# Fitting a minibinder to a Novosphingobium response regulator

The binder covers a surface of helices and loops, with positively charged side chains toward one end and an aromatic loop toward the other. This surface belongs to a response regulator transcription factor from Novosphingobium. All structures and binding outcomes here are computed, not measured.

Target sequence: MKLLLLDDDPEITDYAARLLRADGHHVDVASLGCDALFLGKCTSYDAMIFDRQLPDGDGIDILRELRRVGVRTPAMILSSLGGHEDRAEAFAAGVKDYLLKPFTGSEFLARVQSLALSRSPFAVDAPLMVAGLEIDCRAGEVRRFGLSIALSRQEYRILEYLAKHAGQVVTKSMILERIFGIYFAPGSNVVESYVRRLRAKIEVDMRNPVIRSIRNIGYSIEALP

Starting binder: HKSSRKKRKEEEEEDLEEFFREMMQEFDELRKEYPDEESQKQIEELLEKFIDEYEEEMEEIQQ

The binder has two helices and 63 residues, so every higher residue number below belongs to the target. Each variant is compared with its parent, the best design so far.

## Phe19Leu/Lys49Trp

Phe19, in helix 1, rests against target Ser193, Tyr194 and Arg197. Lys49, in helix 2, has no lasting contact. Is this variant an upgrade or a downgrade?

Prediction: A large downgrade, with no reliable placement on the target. Losing the Phe19 ring may contribute, though tryptophan could also interfere. The parent stays.

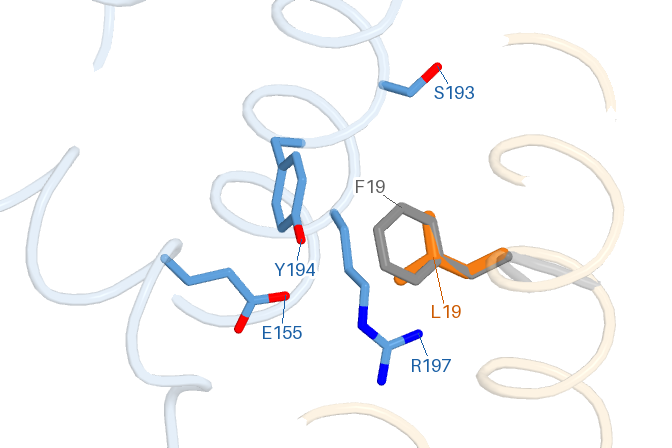
Phe19Leu on the parent's pose near Ser193, Tyr194 and Arg197, with the old side chain gray, the new orange and target residues blue. The close-ups each come from a single predicted structure, whose polar contacts are dashed; the text goes by what most predictions agree on, which may be fewer bonds.

## Asp15Asn/Glu53Leu/Glu56Gln

Asp15 grazes target Arg197, Glu53 hydrogen-bonds to the Gln154 backbone, and Glu56 forms a salt bridge with Arg153. Does this variant bind worse than the parent?

Prediction: Yes, far worse, and no convincing complex emerges. Removing three acids probably weakens attraction to this basic patch. None of the substitutions is kept.

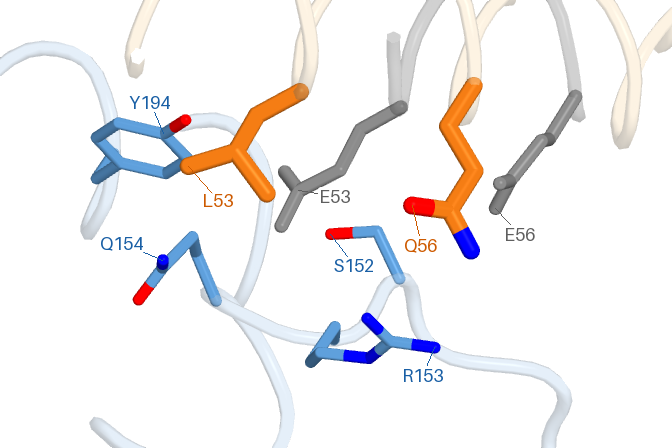
Glu53Leu/Glu56Gln beside target Ser152, Arg153 and Gln154.

## Leu16Arg/Lys49Arg/Glu56Lys

Leu16 brushes target Arg197, Lys49 has no steady partner, and Glu56 pairs with Arg153. Would these substitutions hurt binding?

Prediction: Yes, severely. The binder's position becomes uncertain, plausibly because the new positive charges face target arginines. The parent stays.

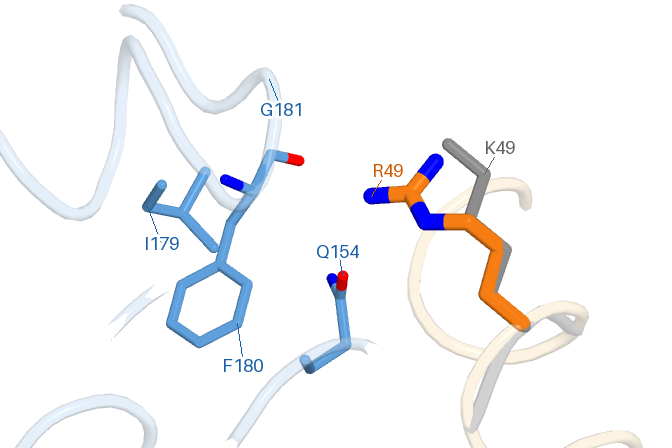
Lys49Arg on the parent's pose near target Gln154, Ile179 and Phe180.

## Glu26Leu/Ile43Ala

Glu26 hydrogen-bonds to the backbone of target Asn189, while Ile43 lies against Phe184. Is this pair a help, a hindrance or neither?

Prediction: A hindrance, so it is dropped. The binder shifts: Leu26 meets Ile182, Pro186 and Val190, but Ala43 loses Phe184, and Leu30 leaves Pro186 and Ser188. The new packing apparently fails to repay those losses.

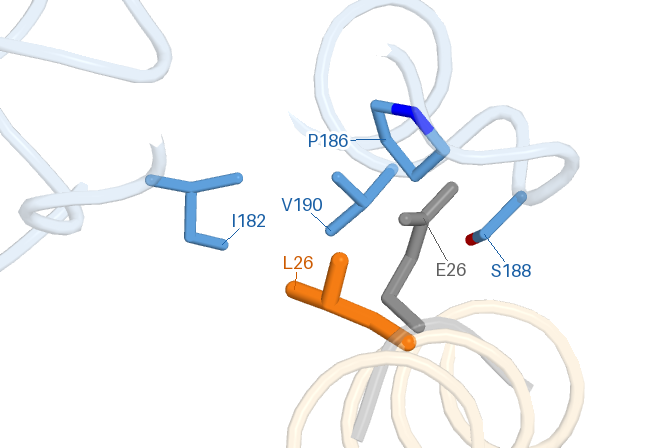
Glu26Leu near target Ile182, Pro186 and Val190, with the parent overlaid on the variant's pose.

## Glu14Lys/Lys49Leu/Glu53Asp

Glu14 and Lys49 lack steady target contacts, and Glu53 sits against Arg153 and Gln154. How would you characterise the effect on binding?

Prediction: Favourable, and this becomes the parent. Asp53 keeps the Gln154 backbone bond, touches Ser152 and forms a salt bridge with Arg153. Leu49 grazes Gln154, while Lys14 stays clear. The shorter acid may fit better, though its contribution is not isolated.

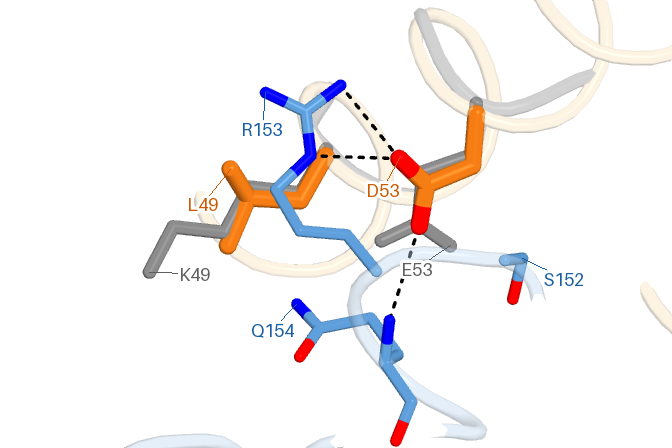
Lys49Leu/Glu53Asp near target Ser152, Arg153 and Gln154, with the parent overlaid on the variant's pose.

## Leu47Arg/Phe50Met

In helix 2, Leu47 has no regular target partner and Phe50 just reaches Tyr194. What consequence do these substitutions have for binding?

Prediction: Essentially none, so the parent stays. Arg47 remains unengaged. Met50 settles against Tyr194 as Met23 loses it, which may amount to an even trade.

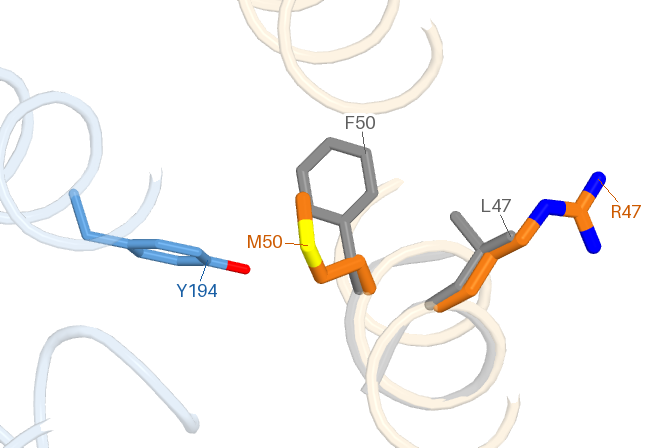
Leu47Arg/Phe50Met with target Tyr194.

## Ser4Glu/Met23Leu/Leu30Met

Along helix 1, Ser4 makes no lasting contact, Met23 covers target Val190 and Tyr194, and Leu30 meets Pro186 and Ser188. Is this an upgrade or a downgrade?

Prediction: An upgrade, carried forward although Asp53 loses its salt bridge. Glu4 stays free, Leu23 keeps Tyr194, and Met30 reaches Phe184, Pro186 and Val190. Phe50 also closes on Val190 and Tyr194, so better hydrophobic packing is a likely reason.

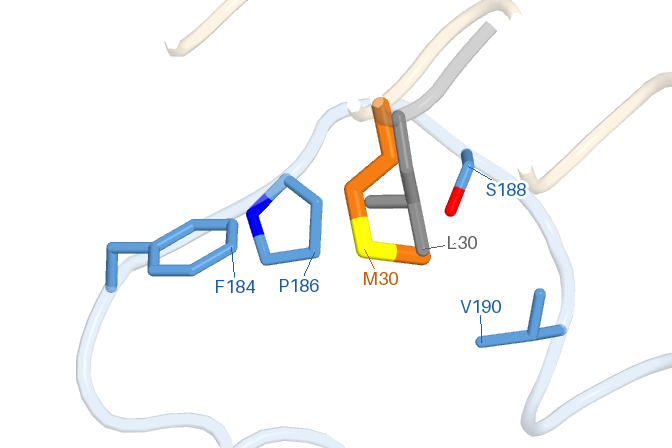
Leu30Met among target Phe184, Pro186, Ser188 and Val190.

## Glu26Met/Ile43Thr

Glu26 bonds to the target's Asn189 backbone and touches Val190, and Ile43 contacts Phe184. Does this variant bind worse than the parent?

Prediction: No, they are comparable, and the parent stays. Met26 lies along Ser188, Asn189 and Val190, while Thr43 only skims Ile182 and Phe184. Added packing may offset the lost hydrogen bond.

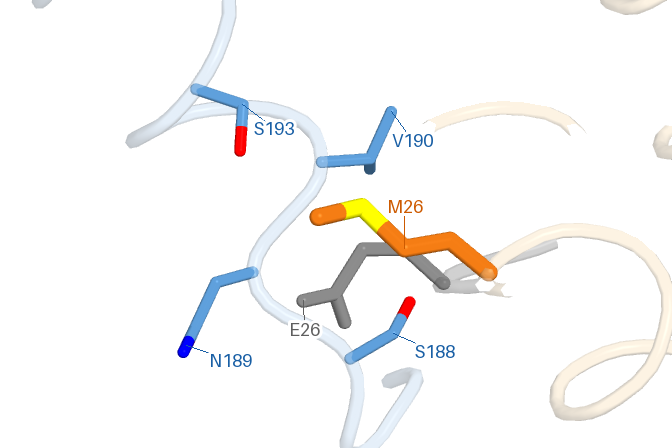
Glu26Met beside target Ser188, Asn189 and Val190.

## Ser39Lys/Leu46Gly

In helix 2, Ser39 touches target Phe184, and Leu46 rests on Phe180 and Ile182. Would these substitutions hurt binding?

Prediction: No, they should help, and both are kept. Lys39 retains Phe184, while Gly46 scarcely reaches Phe180. Elsewhere, Glu22 and Glu26 gain hydrogen bonds to Ser193 and Asn189, respectively. The local contacts do not explain the gain, especially as glycine usually destabilises helices.

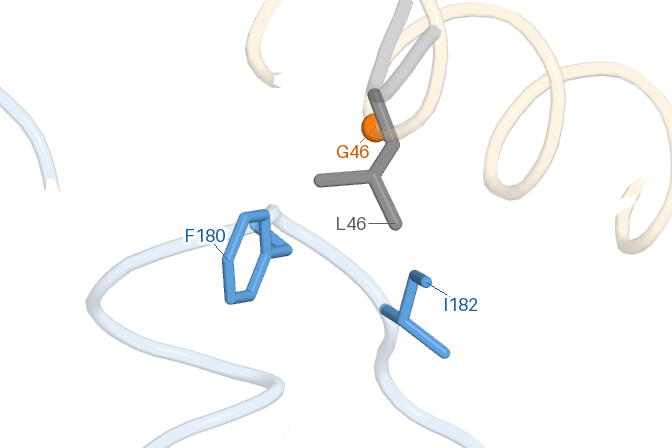
Leu46Gly beside target Phe180 and Ile182.

## Glu22Leu/Glu26Gln/Lys39Phe

Glu22 bonds to target Ser193 and pairs with Arg196, Glu26 bonds to Asn189, and Lys39 lies on Phe184. What is your verdict: help, hindrance or neither?

Prediction: A major hindrance, leaving no dependable bound arrangement. Removing two acids may undo the polar anchoring of helix 1. The parent stays.

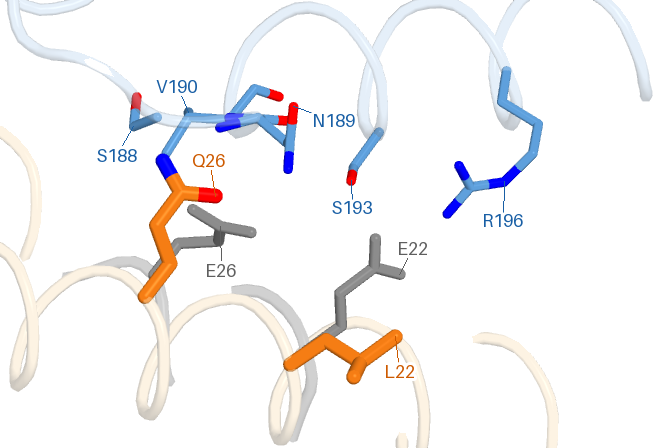
Glu22Leu/Glu26Gln on the parent's pose near target Asn189, Ser193 and Arg196.

## Glu22Leu/Phe50Trp/Glu56Tyr

Glu22 and Glu56 pair with target Arg196 and Arg153, respectively, and Phe50 contacts Tyr194. How would you describe the effect on binding?

Prediction: Strongly unfavourable, so nothing is kept. Trp50 spans Phe180, Val190 and Tyr194, and Tyr56 meets Ser152 and Arg153, but Leu22 disengages. The larger rings apparently cannot make up for the lost polar contacts.

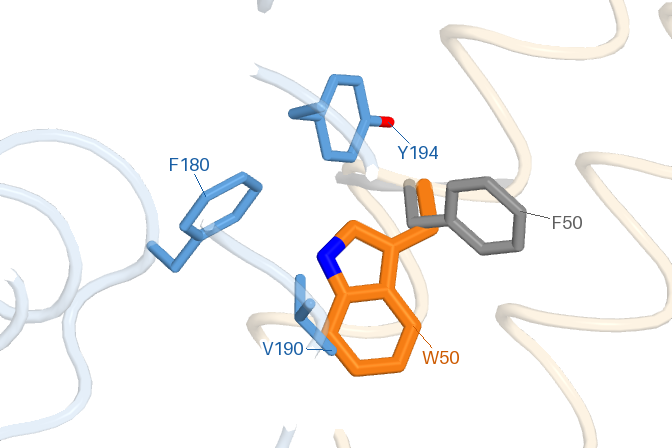
Phe50Trp among target Phe180, Val190 and Tyr194.

## Glu26Lys/Asp53Tyr

Glu26 hydrogen-bonds to target Asn189, and Asp53 to Ser152, Tyr194 and the backbone of Arg153 and Gln154. What happens to binding?

Prediction: It becomes much weaker. The binder sits differently, and neither new residue holds a contact. Tyrosine probably cannot reproduce the compact acid's bonds, and the charge reversal at 26 may add to the cost. The parent stays.

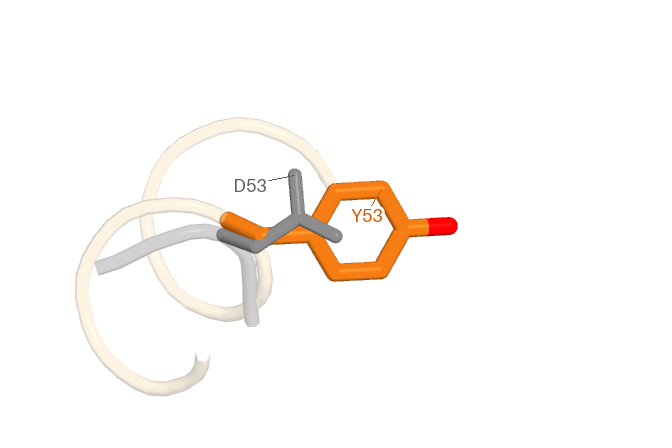
Asp53Tyr, with the parent overlaid on the variant's pose.

## Leu23Val/Phe50His

Leu23 touches target Val190, and Phe50 leans on Tyr194. Is this variant an upgrade or a downgrade?

Prediction: Neither; it is a sideways move, and the parent stays. Val23 contacts Val190 and Tyr194, while His50 both touches and hydrogen-bonds to Tyr194. These smaller side chains seem to preserve the fit.

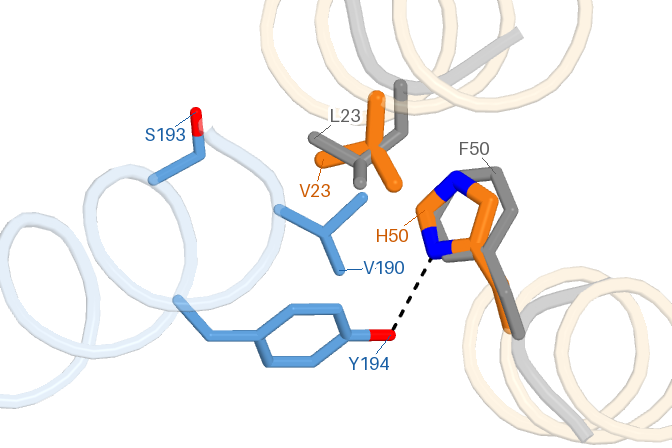
Leu23Val/Phe50His near target Val190, Ser193 and Tyr194.

## Leu16Tyr/Phe19Met/Lys39Arg

Leu16 brushes target Arg197, Phe19 covers Ser193, Tyr194 and Arg197, and Lys39 meets Phe184. Does this variant bind worse than the parent?

Prediction: Yes, far worse, so it is dropped. Met19 and Arg39 keep the same neighbours, and Tyr16 rests on Arg197 and bonds to Lys201. However, the Glu22–Ser193 hydrogen bond and Glu57–Arg197 salt bridge disappear, which may explain part of the decline.

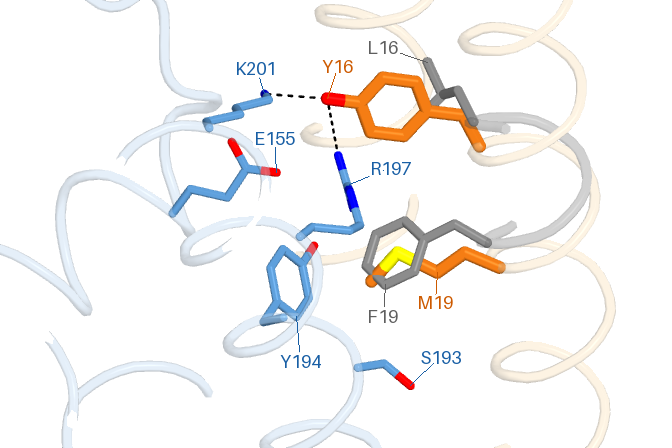
Leu16Tyr/Phe19Met near target Ser193, Tyr194, Arg197 and Lys201.

## Glu22Asn/Glu38Lys/Gln42Leu

Glu22 engages target Ser193 and Arg196. Glu38 and Gln42 bond to the backbones of His84 and Tyr183, respectively. Would these substitutions hurt binding?

Prediction: No, there is likely no real effect, and the parent stays. Asn22 disengages, Glu56 loses its salt bridge, and Leu42 remains against Tyr183 and Phe184. A new salt bridge from Lys38 to target Glu85 may compensate.

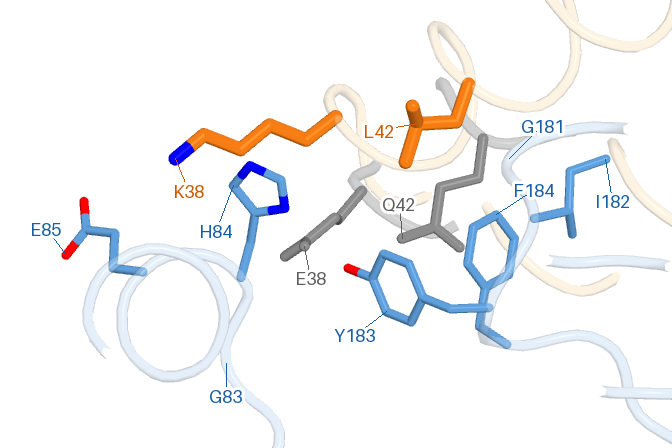
Glu38Lys/Gln42Leu near target His84, Glu85, Tyr183 and Phe184.

## The resulting design

The best design carries Ser4Glu/Glu14Lys/Met23Leu/Leu30Met/Ser39Lys/Leu46Gly/Lys49Leu/Glu53Asp. It is predicted to bind far better than the starting binder, with a confidently modelled interface.

Final binder: HKSERKKRKEEEEKDLEEFFRELMQEFDEMRKEYPDEEKQKQIEEGLELFIDDYEEEMEEIQQ

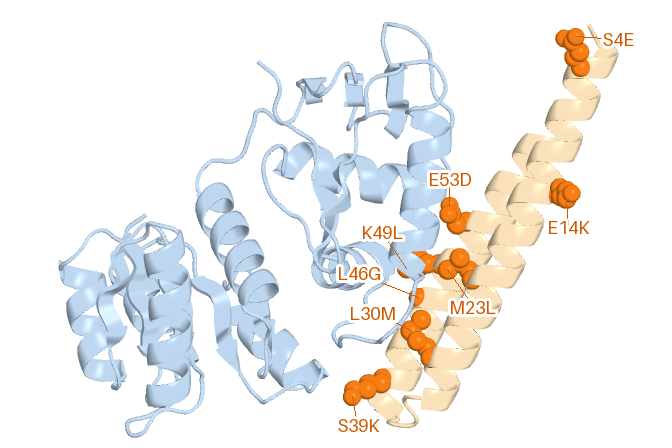
The final complex, with the target pale blue, the binder pale orange and substituted side chains as orange spheres.

## What this target wants

The predictions favour a hydrophobic centre. Binder Phe19, Leu23, Phe27 and Phe50 cover target Val190 and Tyr194, while Met30, Tyr34 and Ile43 hold the loop around Phe184 and Pro186. Positions 23 and 50 tolerate some variety, including valine and histidine together.

Around that centre they favour acids: a short, hydrogen-bonding Asp53, Glu26 beside target Asn189, and Glu22, Glu56 and Glu57 facing the target's basic side chains. Not every polar contact is essential, since variants with Asn22 or Met26 hold level.

The predictions argue against removing several acids from this basic face, placing leucine or tyrosine at 53, or replacing the Phe19 ring. Because every variant combines substitutions, these preferences remain inferences about individual positions.